Design review of a minibinder against an Entamoeba selenoprotein F/M domain

The target was a selenoprotein F/M domain-containing protein from Entamoeba, and the sequence used may be only one domain of it.

Target sequence: MILFILLFSLCLSLDSSKYFKTSIETRVVCTRGEGVSTFLEEEVKNYPMVIFMINQKTKDVMKFYNIAGDIIEELDISNYSFKQIVDALDERGFRQFYKEK

Its site comprised an exposed strand from Ile51 to Asn55, the loop following it, another loop from Val28 to Arg32, and a helix carrying Glu41. The binder was an 85-residue minibinder.

Starting design: SPYFYFRFLANPARVIELIRLMLRRLLEEGEYSPEVAREVYEEVAEEAEDLGYSDEDIDAVFEFFSSLDDEEIRELVEDFKEEYQ

The predicted pose of the binder on its target:
Amino acid sequence: MILFILLFSLCLSLDSSKYFKTSIETRVVCTRGEGVSTFLEEEVKNYPMVIFMINQKTKDVMKFYNIAGDIIEELDISNYSFKQIVDALDERGFRQFYKEK
Amino acid sequence: SPYFYFRFLANPARVIELIRLMLRRLLEEGEYSPEVAREVYEEVAEEAEDLGYSDEDIDAVFEFFSSLDDEEIRELVEDFKEEYQ
Repeated sequence: MILFILLFSLCLSLDSSKYFKTSIETRVVCTRGEGVSTFLEEEVKNYPMVIFMINQKTKDVMKFYNIAGDIIEELDISNYSFKQIVDALDERGFRQFYKEK
Repeated sequence: SPYFYFRFLANPARVIELIRLMLRRLLEEGEYSPEVAREVYEEVAEEAEDLGYSDEDIDAVFEFFSSLDDEEIRELVEDFKEEYQ
């Protein structure tokens, strides 16, 4: 019994640490960073696992979720450049949907 | 609820632009009520249709304001006033 519980817990732990999807959360009032604004205007549509959310109670943030929907990482992207946003996604395994180049 | 989940057919930048237009019109009305908000939304929606915004973008604006209570909307308009100045 104890061995099966440990094996089950290990399997769940392995899957729970994987990045599954990302949210970008901004306010509609107050100046957004130029990098965040550019990413929302030009690039976010090319990322199938990135969703946009409005949250008036936070700074510009990027949250990363496991497949169970738990938040496993949060970045303050208020001062990120466009490139820094793209790089943060790339480092965590998120790829552009139409990346042909 | 302080968050608004995505509508993946909606364009985030265009939805934000319409939300800000709605906030500007609410500020111009001078006082907020649910009735004023409904009238302002109808005007913004019609203008957005004329300018070629998608139904998904326009619907997302309605859903955003519907997720907020009256006090949250008043606070948002007041915050917008500070930015506008």

The binder began with its first strand paired against the target's, and its first and fourth helices resting on the target's Val28 and Val29. Every structure and outcome here is a computed estimate, and none was measured. Each design was made from the best one so far, called the parent, and compared with it. All swaps were in the binder.

In terms of predicted binding, changing proline 2 to asparagine and tyrosine 3 to valine was neither a gain nor a loss. Pro2 had rested against the target's Lys57, whereas Asn2 only grazed Ile54 to Gln56. Val3 kept the tyrosine's contact with the target's Met53 and also reached Asn55, so a large ring seemed dispensable there. The starting design remained the parent.

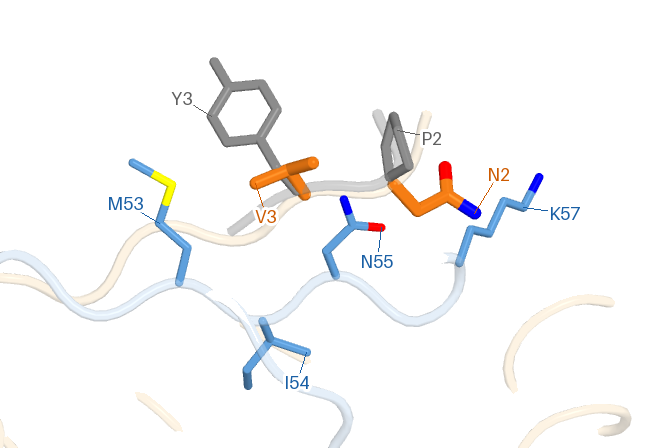
Proline 2 to asparagine and tyrosine 3 to valine near target Met53, Ile54, Asn55 and Lys57, with old side chains gray, new ones orange and target residues blue. The close-ups each come from a single predicted structure, whose polar contacts are dashed; only those that persist from model to model count as bonds in the text.

With proline 2 to asparagine and arginine 20 to leucine, the binder was predicted to hold the target more firmly. This time Asn2 kept the contact with the target's Lys57 and formed a backbone hydrogen bond with Gln56. Proline has no amide hydrogen to donate, so replacing it may have helped extend the strand pairing. Leu20 gave up the arginine's hydrogen bond to the backbone of the target's Val28, leaving a greasy side chain lightly touching Val28 and Val29. Neither swap could be credited alone, and both passed into the new parent.

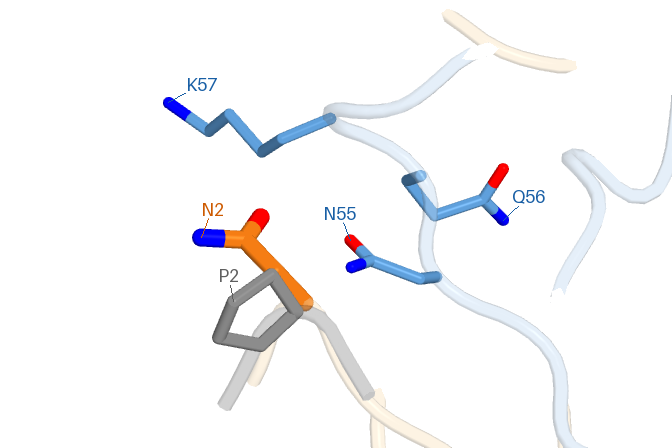
Proline 2 to asparagine beside target Asn55, Gln56 and Lys57.

With phenylalanine 4 to leucine and phenylalanine 6 to methionine in place, predicted binding fell. Leu4 still lay against the target's Ile54 but lost its backbone hydrogen bond to it. Met6 touched only the target's Phe52, where the ring had also covered Met53 and Ile54. The binder's Asn2 lost its hold on Gln56 and Lys57 too, suggesting that the whole strand had loosened. Both swaps were dropped.

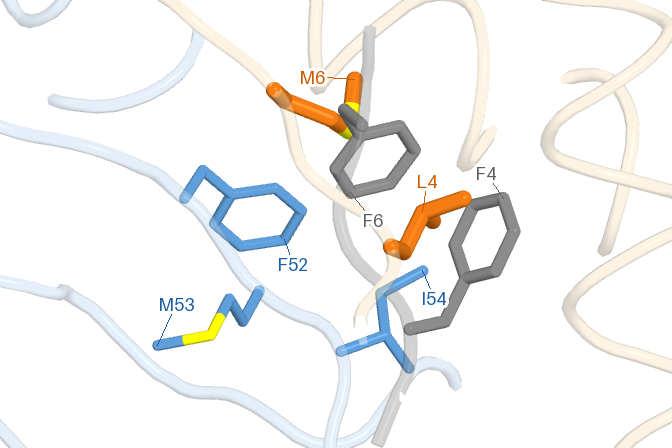
Phenylalanine 4 to leucine and phenylalanine 6 to methionine against target Phe52, Met53 and Ile54.

Phenylalanine 6 to valine with glutamate 17 to arginine seemed to leave the expected affinity far lower. Phe6 had covered the target's Phe52 to Ile54, while Glu17 had no lasting contact. The variant could not be placed reliably on the target, so there were no new contacts to show whether the smaller side chain or the reversed charge was responsible. The parent was kept.

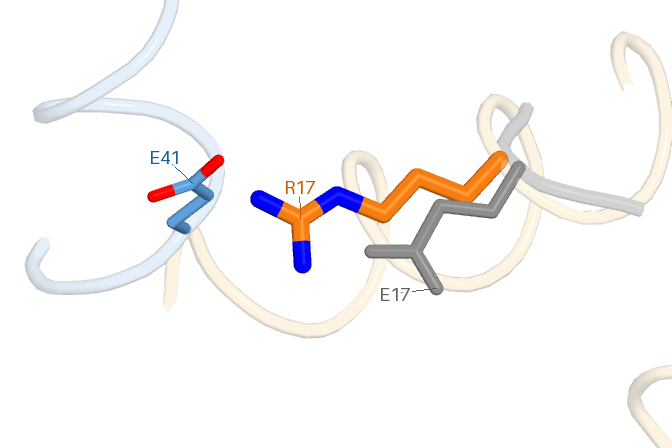
Glutamate 17 to arginine near target Glu41, with the variant laid onto the parent's pose.

Leucine 23 to tyrosine with phenylalanine 64 to tyrosine was a step backward in modelled binding. Tyr23 met the target's Val29 more fully than the leucine had, and Tyr64 stayed on Ile54. However, the binder's Asp79 lost a salt bridge to Arg27, its Leu76 shifted from Val28 to Gln56, and its Tyr5 left Ile51. Fitting extra bulk and polar hydroxyls into a greasy region may have displaced these neighbours. Neither swap was kept.

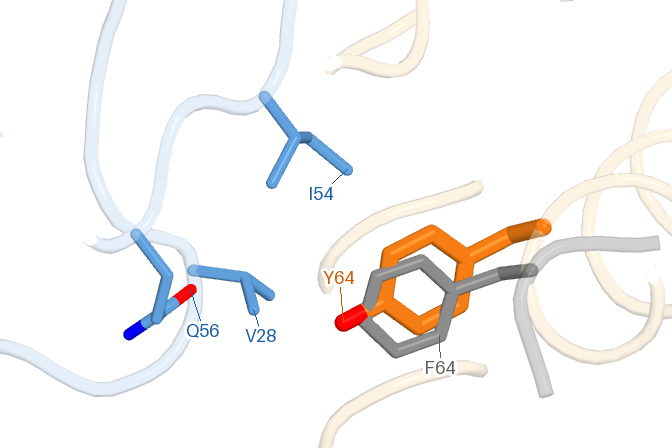
Phenylalanine 64 to tyrosine among target Val28, Ile54 and Gln56.

With tyrosine 3 to valine and phenylalanine 6 to valine, the binder held the target more firmly in the prediction. Val3 preserved the contacts with the target's Met53 and Asn55. Val6 no longer reached Met53, but stayed against Phe52 and Ile54 and gained a backbone hydrogen bond with Phe52. Valine favors an extended backbone, which plausibly helped lengthen the pairing between strands. This design became the parent, and its success pointed to Arg17 as the likelier trouble in the earlier design with Val6.

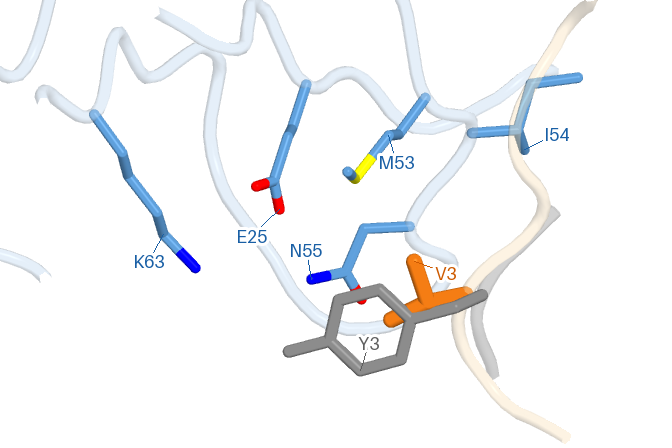
Tyrosine 3 to valine near target Glu25, Met53, Ile54, Asn55 and Lys63.

Once isoleucine 16 to leucine and leucine 76 to valine were in place, computed binding fell. Leu16 stayed on the target's Phe52 but traded Arg32 for Val28 and Ile54. The shorter Val76 settled on the target's Gln56, giving up light contact with Val28 and Val29. The binder's Asp79 also left Val29, and its Glu83 lost a hydrogen bond to Thr31, so a weaker hold by the fourth helix was a possible cause. The parent stood.

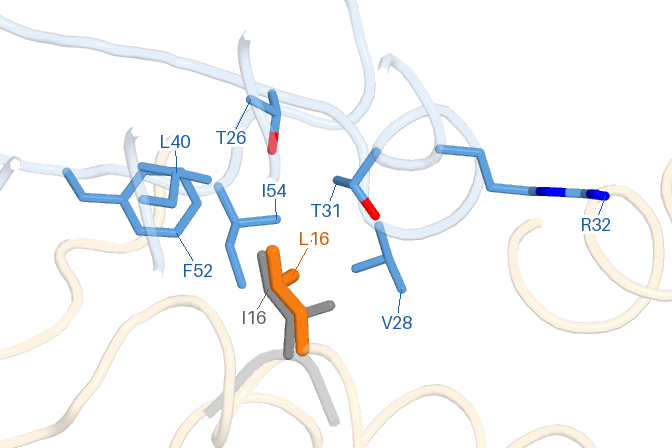
Isoleucine 16 to leucine among target Thr26, Val28, Thr31, Arg32, Leu40, Phe52 and Ile54.

Asparagine 11 to leucine with alanine 13 to valine appeared to leave predicted affinity much lower. Asn11 had brushed the target's Leu40, Glu41 and Lys45, and Ala13 had sat against Glu41. No dependable pose emerged for the variant. Valine may have crowded the target's helix, or losing asparagine may have unsettled the start of the binder's own helix. Both swaps were discarded.

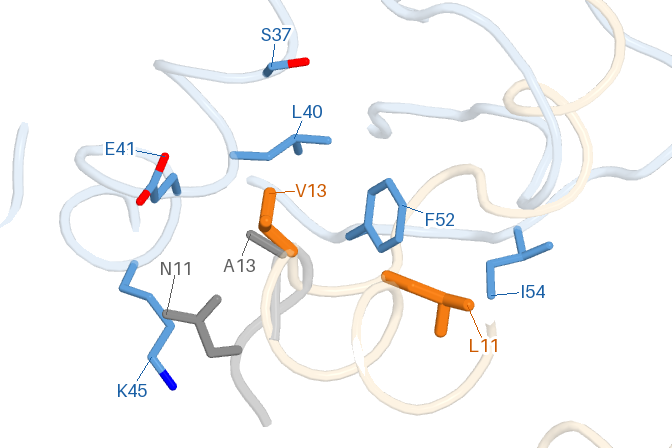
Asparagine 11 to leucine and alanine 13 to valine, laid onto the parent's pose near target Ser37, Leu40, Glu41, Lys45, Phe52 and Ile54.

For predicted binding, isoleucine 16 to leucine with lysine 81 to arginine was a step back from the parent. Leu16 again left the target's Arg32 and met Val28 and Ile54 alongside Phe52. Position 81 had no steady contact with either side chain. The contacts did not clearly explain the decline, and the swaps were not kept.

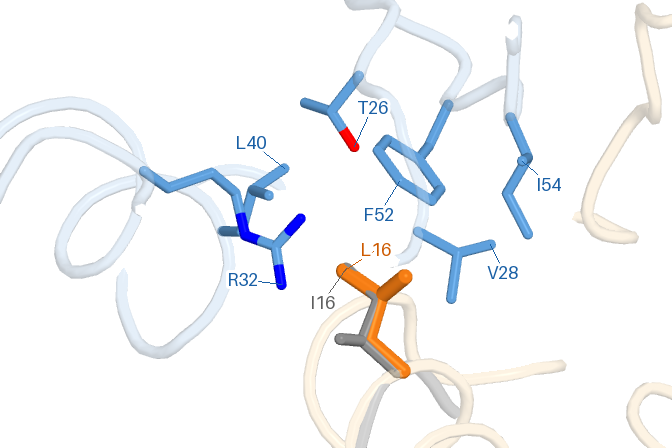
Isoleucine 16 to leucine among target Thr26, Val28, Arg32, Leu40, Phe52 and Ile54.

With valine 6 to isoleucine and leucine 76 to valine, the modelled binder held the target far less firmly. Ile6 reproduced the valine's contacts, backbone hydrogen bond included. Val76 again settled on the target's Gln56, and the binder's Asp79 again left Val29. A new salt bridge from the binder's Glu75 to Lys57 and closer contact of its Phe80 with Val29 did not compensate. The repeated pattern cast suspicion on Val76 without explaining so large a drop, and the parent stayed.

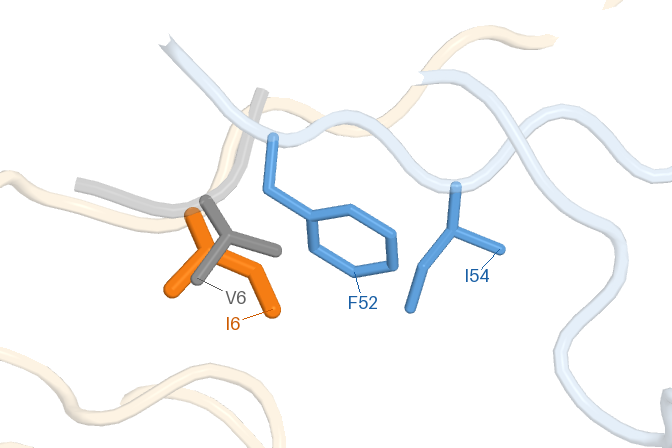
Valine 6 to isoleucine against target Phe52 and Ile54.

With valine 6 to methionine and tyrosine 84 to glutamate in place, expected binding declined. Met6 kept the backbone hydrogen bond and contact with the target's Phe52 but lost Ile54, as the earlier methionine had. Glu84 made no lasting contact, whereas the tyrosine had hydrogen-bonded to the backbone of the target's Cys30. Either loss could have mattered, and neither swap was carried forward.

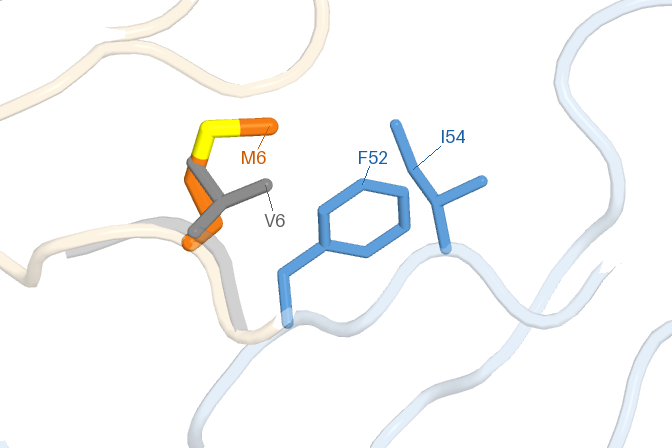
Valine 6 to methionine beside target Phe52 and Ile54.

Phenylalanine 4 to valine with glutamate 83 to leucine seemed to leave computed affinity lower. Val4 only skimmed the target's Met53 and Ile54 and, like Leu4 before it, lost the backbone hydrogen bond. The ring therefore probably helped seat the strand. Leu83 lay against the target's Val29 and Cys30 but could not replace the glutamate's hydrogen bond to Thr31. The parent was unchanged.

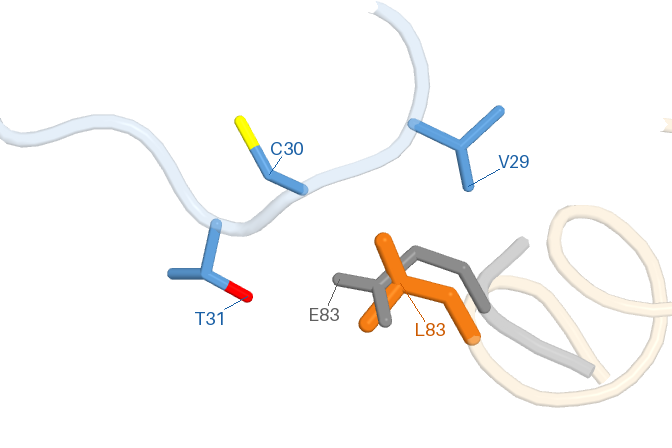
Glutamate 83 to leucine beside target Val29, Cys30 and Thr31.

In terms of predicted binding, alanine 10 to arginine with glutamate 83 to valine was a large step backward. Arg10, like the alanine, only grazed the target's Lys45, but it brought like charges near each other. Val83 kept the contact with the target's Val29 and lost the hydrogen bond to Thr31, while the binder's Asn2 slipped off Lys57. Repulsion and the missing bond may both have contributed. The swaps were dropped.

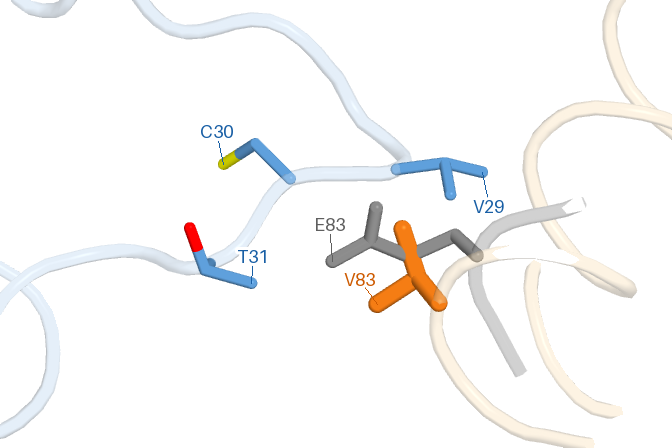
Glutamate 83 to valine beside target Val29, Cys30 and Thr31.

With tyrosine 5 to methionine and glutamate 83 to leucine, the binder was expected to hold the target much less firmly. Tyr5 had rested on the target's Ile51, and Glu83 had engaged Val29 and Thr31. The variant's placement was too uncertain to read new contacts. Every design with a nonpolar residue at 83 had now fared worse, though always with another swap present. The parent was retained.

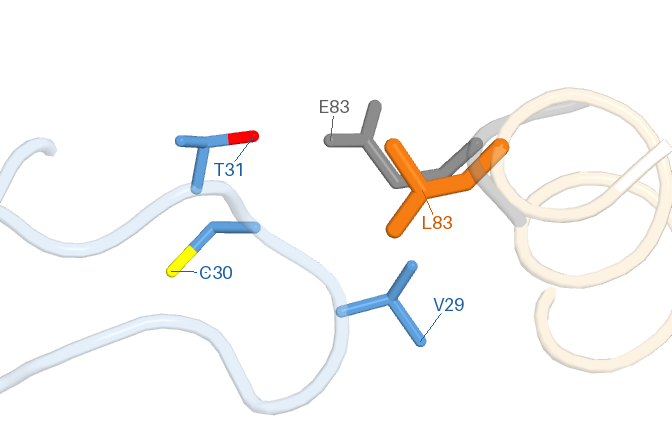
Glutamate 83 to leucine near target Val29, Cys30 and Thr31, with the variant laid onto the parent's pose.

With tyrosine 5 to glutamate and phenylalanine 80 to tyrosine in place, predicted binding rose. Glu5 exchanged the tyrosine's contact with the target's Ile51 for a light touch along Ile51 to Met53. Tyr80 brushed the target's Val29 just as the phenylalanine had. The contacts did not account for the gain, although more polar side chains may have suited these marginal positions. Both swaps entered the new parent.

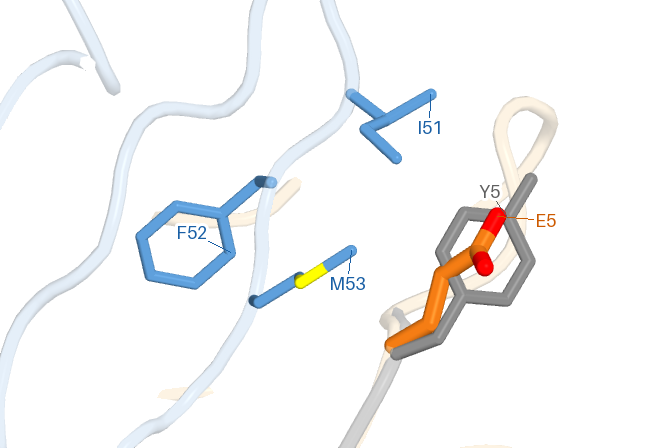
Tyrosine 5 to glutamate beside target Ile51, Phe52 and Met53.

Isoleucine 16 to leucine with glutamate 46 to alanine appeared to leave modelled affinity about where it was. Leu16 kept the target's Phe52 and exchanged Arg32 for Ile54, while position 46 had no steady contact before or after. The binder's Phe64 picked up Val28 and its Tyr84 picked up Val29. Leucine thus looked tolerable in this setting, but no design containing it had beaten its parent, and these swaps were not kept.

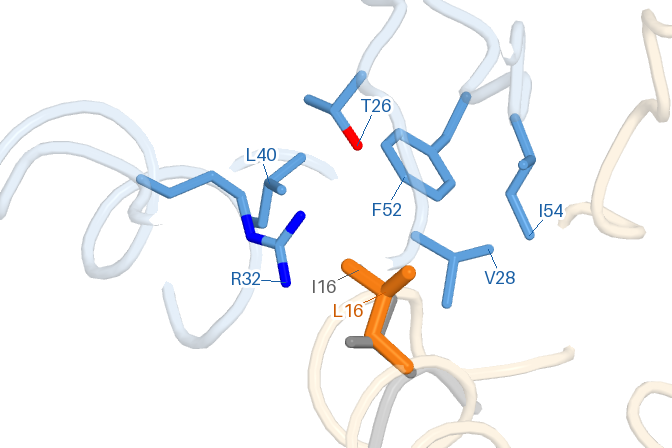
Isoleucine 16 to leucine near target Thr26, Val28, Arg32, Leu40, Phe52 and Ile54.

Phenylalanine 64 to isoleucine with tyrosine 80 to serine was a major setback for predicted binding. Phe64 had pressed on the target's Ile54, and Tyr80 had lightly touched Val29. The variant found no trustworthy position on the target. Removing both rings may have hollowed out the interface or the binder's own core. Neither swap was adopted.

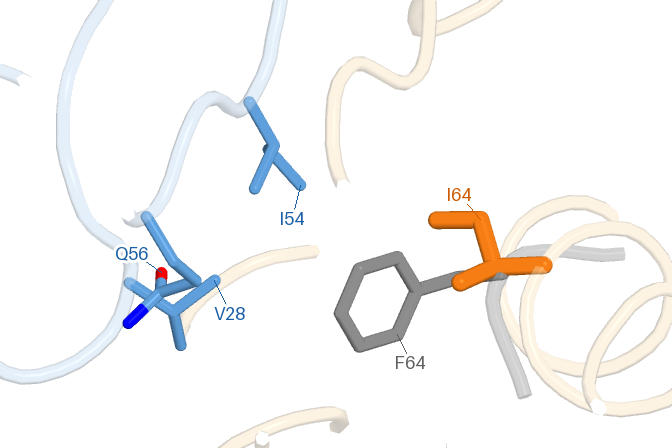
Phenylalanine 64 to isoleucine near target Val28, Ile54 and Gln56.

The best design overall was therefore the parent that introduced Glu5 and Tyr80, which also carried Asn2, Val3, Val6 and Leu20. It was predicted to bind far better than the start, with a confidently modelled interface.

Final design: SNVFEVRFLANPARVIELILLMLRRLLEEGEYSPEVAREVYEEVAEEAEDLGYSDEDIDAVFEFFSSLDDEEIRELVEDYKEEYQ

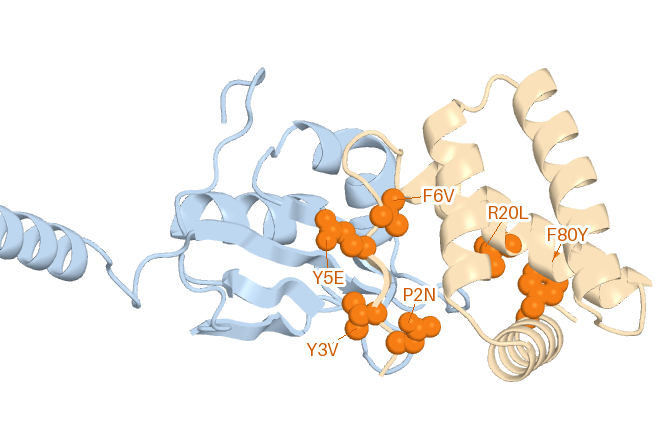
The whole final complex, with the target pale blue, the binder pale orange and side chains that differ from the start as orange spheres.

The predictions favored a binder that paired with the target's exposed strand, through backbone hydrogen bonds from Phe4 to the target's Ile54 and from Val6 to its Phe52. That meant an aromatic ring at binder position 4 and a compact valine at 6, with valine sufficient at 3 and glutamate acceptable at 5. Nonpolar side chains covered the adjoining surface: the binder's Pro12 and Ile16 on Phe52, Phe64 on Ile54, Ile19 on Val28, and Leu20 on Val28 and Val29. The small Ala13 fitted against the target's Glu41. On the fourth helix, the favored design had Asp79 and Glu83 against the target's Val29, with Glu83 also hydrogen-bonding to Thr31.

Since swaps came in pairs, the cautions are inferences. The predictions disfavored designs with smaller aliphatic residues at binder position 4, methionine at 6, valine at 76 or nonpolar residues at 83. They also went against designs that added arginine at 10 or 17, enlarged Ala13, or replaced Phe64 or Tyr84.